Mutating a minibinder against corrinoid adenosyltransferase

A tyrosine on one of the target's helices is the landmark of this site on bacterial corrinoid adenosyltransferase, where a 66-residue minibinder lays a loop across its ring. All structures and outcomes here are computed, and none has been checked by experiment.

Target sequence: MSIVTATGDQGQTSLFSGERVWKDDPRVEAYGCLDELDAHVADARHLVQDARVREILEQIQNQLGRVMGQLASRSAAFPKAITTADVQELTSLIRSLEEKTPLHGLVVIGSLPASAKLDICRTIARRAERRIVSLARAESVAEELLQYVNRLSDLFFILARGLEAAEGAIRYKQ

Starting binder: MVNTDNFTEDEKKVLEKLKEIIKEMKEKGEEVTLDTVFDKFLLEYAHELFIGVDYAKLAKAVEELI

The two are predicted to dock like this:
């Protein structure tokens, strides 16, 4: 179809004129971390060959859109806000993945290209969580939002280990 | 008719994008609800959102349009 370049919305000048003063604003920082995470999750999705893991990563990207929208919203009543059910569903997924990949000690992370990218996603999710905590010191932040982002690092960790286990590539520290 | 007297300029821009989404969905025969409109909005725009928009007002406006 057509490629539309929205210079004002994504462009250099409109973002810098007002946004430069606001770039260290905790809300801008938190939103930016989630935007960065989404890009890395997309990159990881292209590296992963396992169809189920690709599906999980795609669903996480959809959920990250909701997280970003919630962070961008001035009002608490964001239509697609993260819910308790979302947190519970993610937690249940993590637990099921842990059952499939029991770990027997400290691992050497990043033993596959795809698992290394997922470990990068994990660290970015942890940074995003810190930025949301900083925001929470200044403004009310929904508990479910913070819980969801907290769970994401656990998801990326176990997904990375699952890919390694499937390839016989888990390395444990001696 | 949606009253935008208390909308900021950014909120008016977002509303126009939502109106376009609603129109497109109706033309394609897609289900049009608050939920599906915002799912599509986030799919298209999540990485370029304006910070500080009051989405509660926008949600109410969408409910009036659908």
């Amino acid at each position: 179809m057509s490629i539309v370049t929205a210079t004002g919305d994504q462009g250099q000048t409109s973002l810098f004129s007002g946004e430069r003063v606001w770039k260290d604003d905790p809300r801008v920082e938190a939103y930016g971390c989630l935007d960065e995470l989404d890009a890395h999750v997309a990159d990881a999705r292209h590296l992963v060959q396992d169809a189920r893991v690709r599906e999980i990563l795609e669903q996480i990207q959809n959920q990250l859109g909701r997280v970003m929208g919630q962070l961008a919203s001035r009002s608490a009543a964001f239509p697609k806000a993260i819910t308790t059910a979302d947190v519970q569903e993610l937690t249940s997924l993590i637990r099921s993945l842990e059952e499939k990949t029991p770990l027997h000690g400290l691992v050497v992370i990043g033993s596959l290209p795809a698992s290394a990218k997922l470990d990068i996603c994990r660290t970015i999710a942890r940074r995003a969580e810190r930025r949301i905590v900083s925001l929470a010191r200044a403004e009310s932040v929904a508990e479910e939002l913070l819980q969801y982002v907290n769970r994401l690092s656990d998801l990326f960790f176990i997904l990375a280990r699952g890919l390694e286990a499937a390839e016989g590539a888990i390395r444990y520290k001696q | 008719m949606v009253n935008t007297d208390n909308f900021t300029e950014d909120e008016k821009k977002v509303l126009e994008k939502l109106k376009e989404i609603i129109k497109e969905m109706k033309e394609k025969g897609e289900e049009v609800t608050l939920d599906t409109v915002f799912d599509k909005f986030l799919l298209e725009y999540a990485h370029e959102l304006f910070i500080g928009v009051d989405y509660a007002k926008l949600a109410k406006a969408v409910e009036e349009l659908i």

The binder's loop, residues 46 to 54, makes backbone hydrogen bonds to target Tyr31, Ala72 and Arg74. Binder helix 2 lies against target Gly65, Arg66 and Phe78 to Lys80, while helix 3 meets target Ser73, Ser75 and Phe78. Each round mutates the running best, initially the starting binder, and is compared with it.

In round 1, the predicted change in binding for Leu49Tyr, Gly52Gln and Val53Ser is a large decrease. No reliable pose emerges. Binder Leu49 originally packs on target Tyr31 and Ala72, and residues 52 and 53 pair backbones with target Ala72. Replacing glycine may deny the loop the shape this pairing needs.

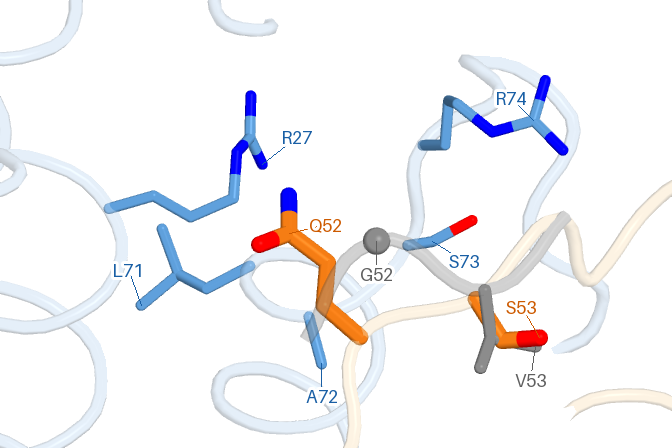
Gly52Gln and Val53Ser overlaid on the earlier pose near target Ala72 and Arg74, with old side chains gray, new ones orange and target residues blue. In every panel, a dashed line is a polar contact in that particular model; some don't hold up in repeat predictions, and the text doesn't count them.

In round 2, modelling Glu48Pro and Phe50Tyr suggests poorer binding. Binder residue 48 loses its backbone hydrogen bond to target Tyr31, and binder Leu49 slips off target Ala72. Tyr50 only grazes the target. Proline, which constrains the backbone, is the likelier culprit.

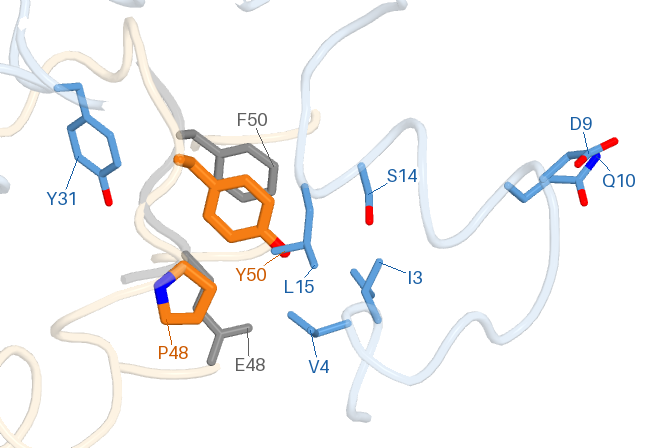
Glu48Pro and Phe50Tyr near target Ser14, Leu15 and Tyr31.

In round 3, Leu49Phe with Lys57Trp is a heavy loser for predicted binding. The complex cannot be placed with confidence. Binder Lys57 has no steady contact to lose, so the space by target Tyr31 and Ala72 may be too tight for a ring at 49.

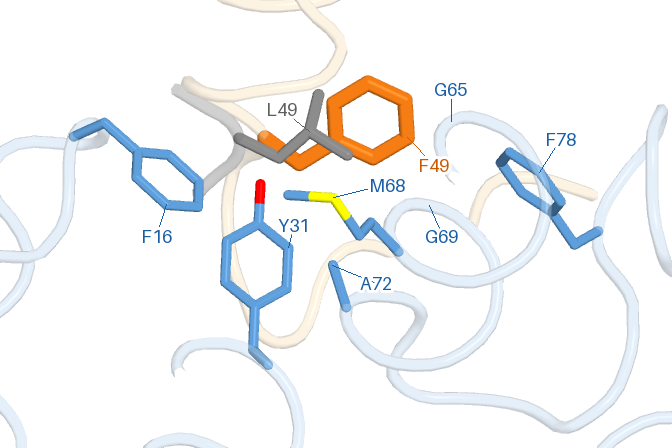
Leu49Phe near target Tyr31, Met68 and Ala72.

In round 4, given Phe38Trp, Glu48Asp and Asp54Pro, binding is expected to be greatly diminished. The pose becomes uncertain. Enlarging binder Phe38 could crowd target Pro79 and Lys80, shortening Glu48 could shift the loop at target Tyr31, and proline lacks Asp54's carboxylate for bonding to target Ser75.

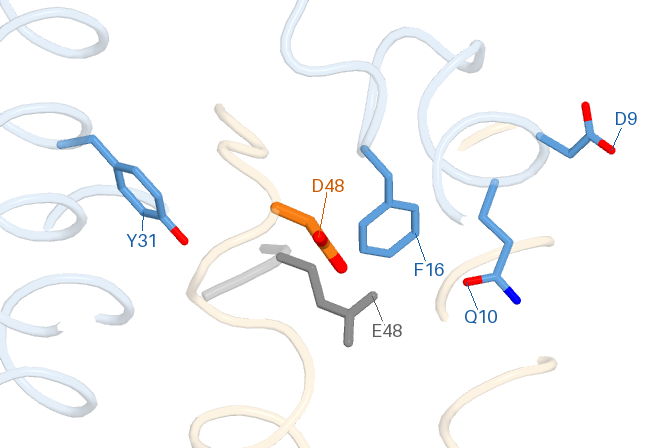
Glu48Asp near target Gln10, Phe16 and Tyr31.

In round 5, with Ile51Val and Asp54Ile, the binder is predicted to bind far less readily. No dependable pose remains. Valine offers less surface than Ile51 to target Arg27, Tyr31 and Ala72, and an isoleucine side chain cannot hydrogen bond to target Ser75. Either could matter.

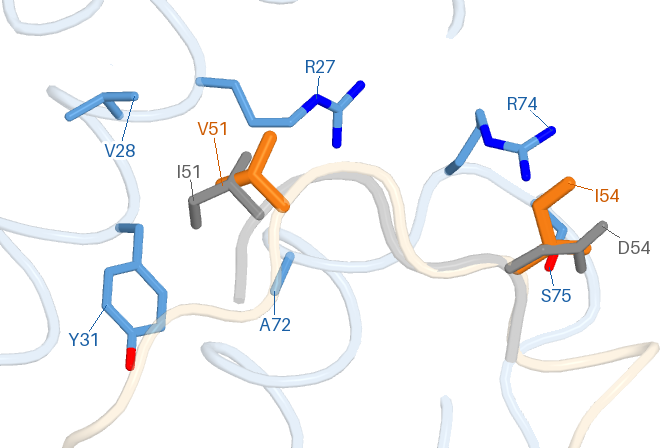
Ile51Val and Asp54Ile overlaid on the earlier pose near target Arg27, Tyr31 and Ser75.

In round 6, as a result of Leu49Gly, Tyr55Val and Lys57Asn, predicted affinity falls sharply. The binder finds no settled position. Stripping back Leu49 and Tyr55 probably removes packing at both target Tyr31 and target Phe78.

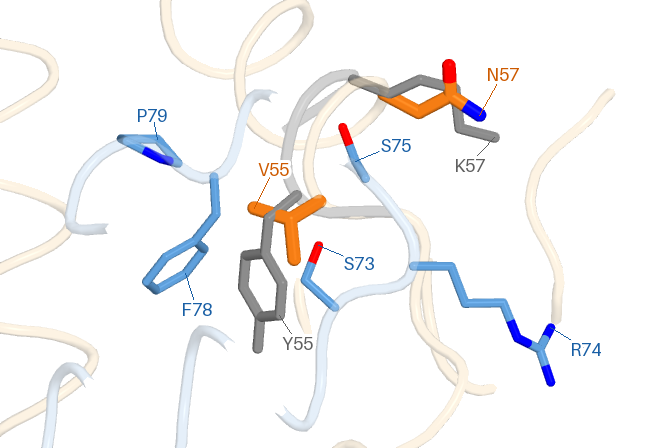
Tyr55Val and Lys57Asn near target Ser73 and Phe78.

In round 7, the computed effect of Ile51Asp and Ala59Ser is a steep drop in binding. The pose is again unreliable. Binder Ala59 only brushes target Pro79, so the likelier cost is a charge against target Tyr31 and Ala72, despite the nearby target Arg27.

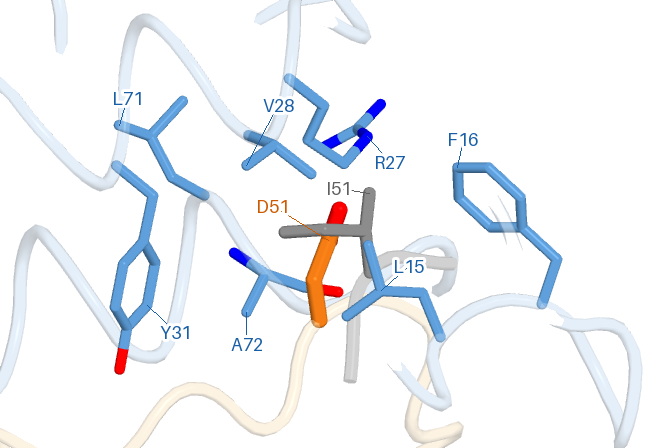
Ile51Asp near target Arg27, Val28, Tyr31 and Ala72.

In round 8, modelling Ala46Lys and Phe50Tyr suggests better binding. Lys46 keeps alanine's contacts with target Tyr31 and Gly65, and its long, positive side chain adds a salt bridge to target Asp38 and a hydrogen bond to the backbone of target Gln61. Tyr50 now packs on target Phe16 and Ser17, unlike in round 2. Both may contribute, and both enter the running best.

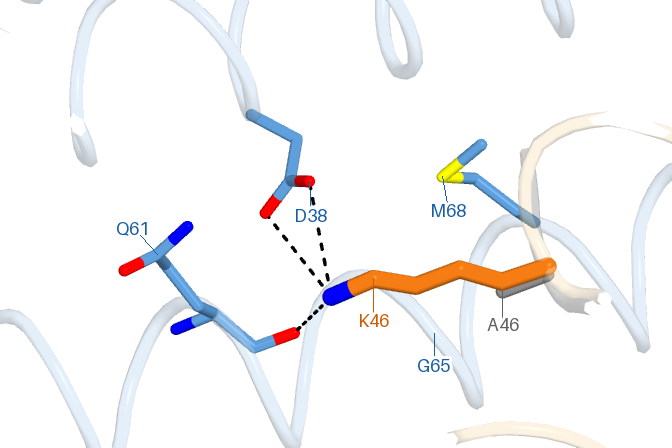
Ala46Lys near target Asp38, Gln61 and Gly65.

In round 9, Leu49Ala with Tyr50Asn loses badly on predicted binding. Ala49 gives up leucine's packing and backbone hydrogen bond, and Asn50 retains target Phe16 but not Ser17. Binder Asp10 and Val53 gain contact with target Phe16, while the hydrogen bonds to target Ser75 vanish, suggesting that the binder shifts.

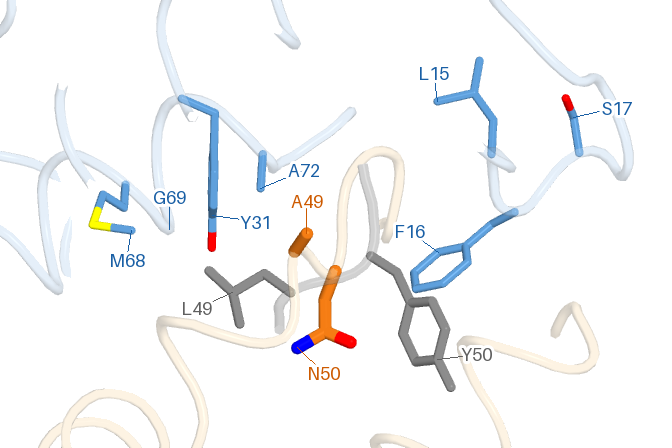
Leu49Ala and Tyr50Asn near target Phe16, Ser17, Tyr31 and Ala72.

In round 10, given Leu42Tyr and Ala59Ser, binding is expected to be much weaker. No credible pose results. Binder Leu42 sits among target Gly65, Arg66, Phe78 and Lys80, where tyrosine may be too bulky. Serine also adds polarity where Ala59 now packs on target Pro79.

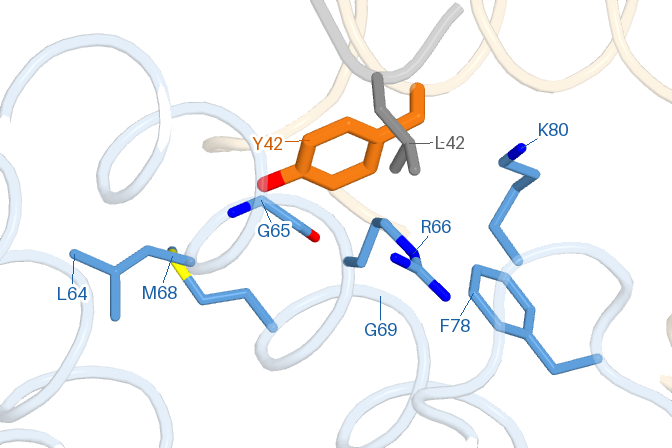
Leu42Tyr near target Gly65, Arg66, Phe78 and Lys80.

In round 11, with Thr33Asn, Tyr50Ile and Ala56Gly, the binder is predicted to bind more readily. Ile50 adds target Leu15 to its packing on Phe16 and Ser17, a plausible fit for a branched hydrophobic side chain, and binder Leu34 gains target Pro79. Gly56 loses the backbone hydrogen bond to target Ser75, and residue 33 has no steady contact. All three mutations are carried forward, their shares unresolved.

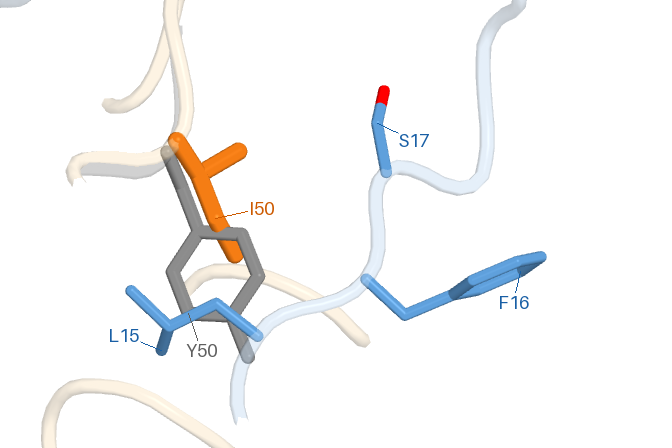
Tyr50Ile near target Leu15, Phe16 and Ser17.

In round 12, as a result of Lys13Tyr, Lys46Asn and His47Asn, predicted affinity decreases greatly. The short, neutral Asn46 loses target Asp38, Gln61 and Gly65, which probably accounts for much of the drop. Asn47 preserves histidine's hydrogen bonds to target Asp35 and Asp38, and residue 13 stays clear of the target.

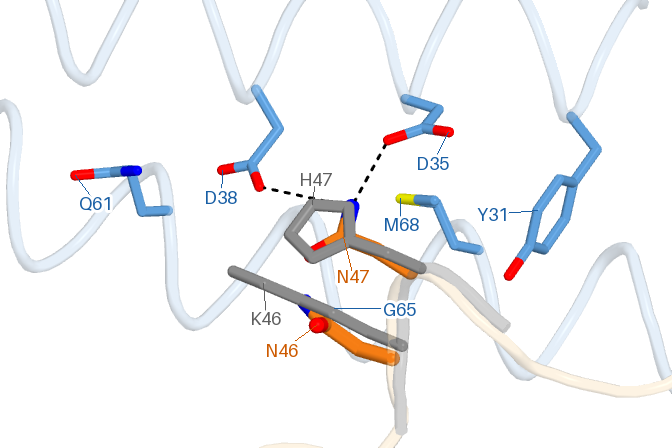
Lys46Asn and His47Asn near target Asp35, Asp38 and Gln61.

In round 13, the predicted change for Asp10Glu, Leu42Glu and Ile50Val is a large loss of binding. The pose is unresolved. Glu42 puts a charge where leucine packs on target Phe78, apparently unrescued by target Arg66 and Lys80. The other mutations may disturb contacts around target Ser17.

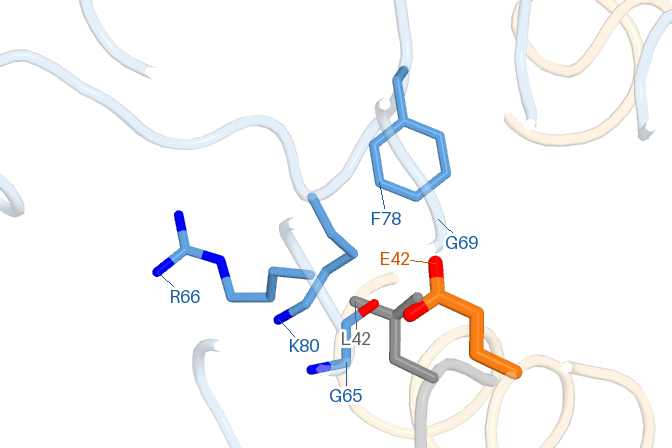
Leu42Glu near target Arg66, Phe78 and Lys80.

In round 14, modelling Lys17Glu and Tyr55Gln suggests far poorer binding. Gln55 keeps tyrosine's contacts with target Ser73 and Phe78, residue 17 has no steady contact, and binder Ile50 loses target Ser17. These changes scarcely explain the drop, although an aromatic ring may pack better on target Phe78.

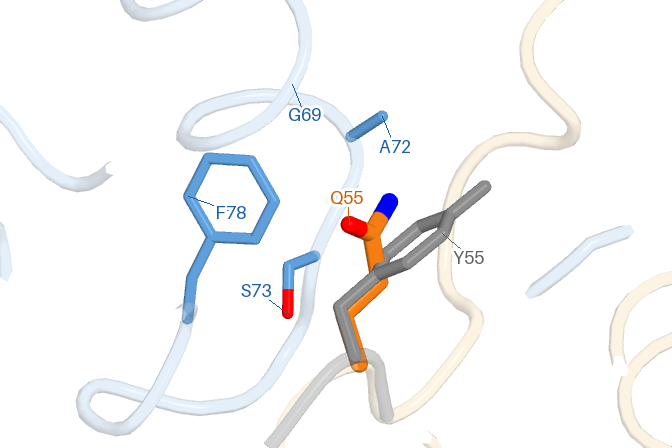
Tyr55Gln near target Ser73 and Phe78.

In round 15, His47Arg with Asp54Trp is a major setback for predicted binding. No trustworthy pose is found. Arginine complements target Asp35 and Asp38 in charge but may be too long, and tryptophan replaces Asp54's hydrogen bond partner for target Ser75 with a bulky ring.

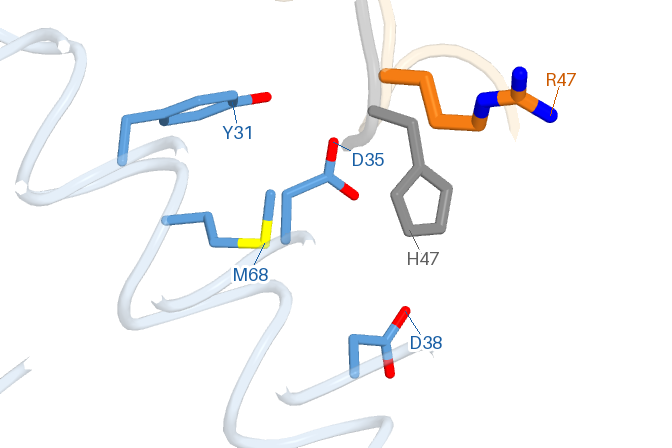
His47Arg near target Asp35 and Asp38.

In round 16, given Val14Thr and Lys57Leu, binding is expected to improve. Neither position contacts the target steadily, so the effect appears indirect. Binder Asp54 gains packing and a salt bridge with target Arg74, while binder Asp10 loses its hydrogen bond to target Gly18 and Ile50 leaves target Ser17. Both mutations join the running best.

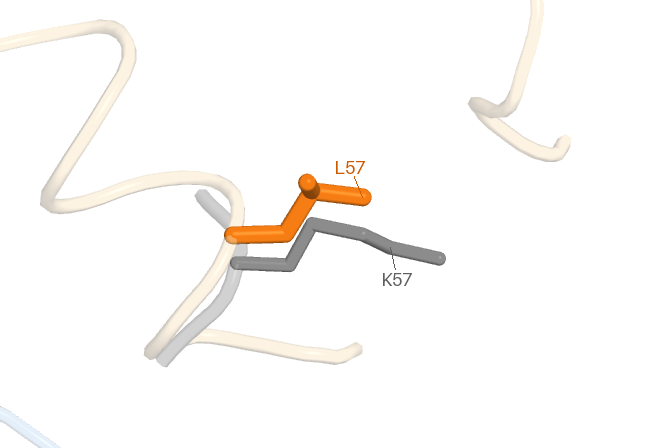
Lys57Leu, with no target residue close enough to be drawn.

In round 17, with Leu34Val, Glu48Asn and Ile50Tyr, the binder is predicted to bind about as before. Val34 loosens its packing on target Pro79, whereas Asn48 gains target Gly11 and a backbone hydrogen bond to target Tyr31, perhaps compensating. Residue 50 only skims target Ala72 either way. The running best stands.

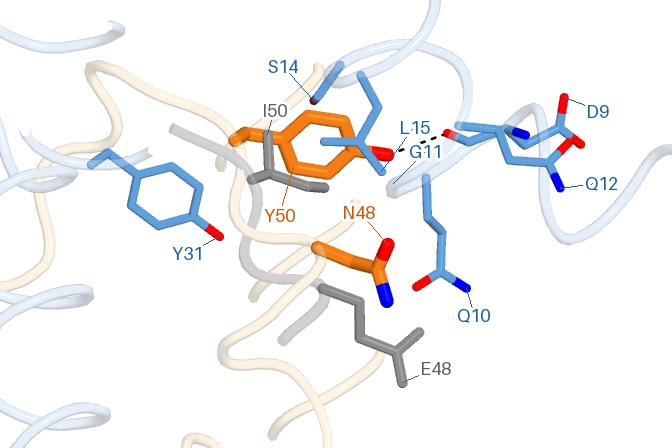
Glu48Asn and Ile50Tyr near target Gly11, Leu15 and Tyr31.

In round 18, as a result of Phe38Tyr and His47Tyr, predicted affinity drops steeply. Tyr47 keeps its hydrogen bond to target Asp38 but loses target Asp35, and binder Leu49 loses its backbone bond to target Tyr31. The larger ring may displace the loop. Added packing, including binder Tyr38 on target Phe78, does not appear to compensate.

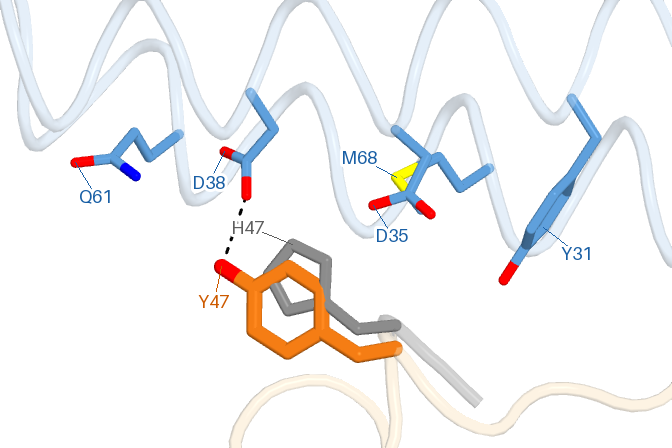
His47Tyr near target Tyr31, Asp35 and Asp38.

In round 19, the computed effect of Ile51Leu and Asp54Glu is a decrease in binding. Leu51 touches the same residues as isoleucine, target Arg27, Val28, Tyr31 and Ala72. Glu54 still packs on target Arg74 but loses the salt bridge and the hydrogen bond to target Ser75, suggesting that reach matters as well as charge.

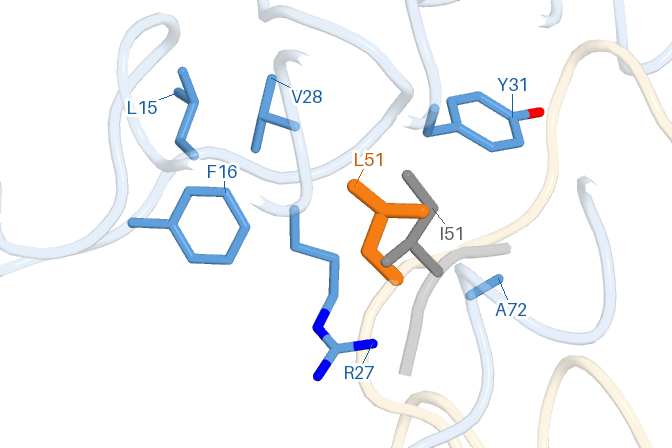
Ile51Leu near target Arg27, Val28, Tyr31 and Ala72.

The best design overall comes from round 16. It differs from the start by Val14Thr, Thr33Asn, Ala46Lys, Phe50Ile, Ala56Gly and Lys57Leu, and is predicted to bind far better, with a confidently modelled interface.

Final binder: MVNTDNFTEDEKKTLEKLKEIIKEMKEKGEEVNLDTVFDKFLLEYKHELIIGVDYGLLAKAVEELI

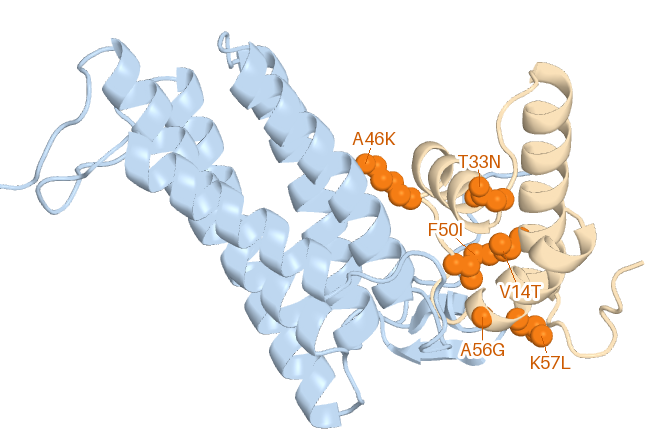
The final complex, with the target pale blue, the binder pale orange and side chains that differ from the start as orange spheres.

Because every round combines mutations, preferences at single positions are inferences. The predictions favor medium-sized aliphatic side chains at the centre: binder Leu49 and Ile51 on target Tyr31 and Ala72, and binder Leu42 between target Gly65 and Phe78. They also favor keeping Gly52, whose backbone pairs with target Ala72, and the aromatic Phe38 and Tyr55 against target Phe78 to Lys80.

Around this core, the predictions favor polar side chains of the appropriate length. Binder Lys46 reaches target Asp38, binder His47 bonds to target Asp35 and Asp38, and binder Asp54 serves target Arg74 and Ser75. Binder Glu11 also pairs with target Arg74, and binder Asp35 and Asp39 with target Lys80. Position 50 is more tolerant, accepting isoleucine or tyrosine. The changes to avoid are rings or truncation at 49, rings at 42, negative charge at 42 or 51, bulkier residues at 47, proline in the loop and any of the tested replacements for Asp54.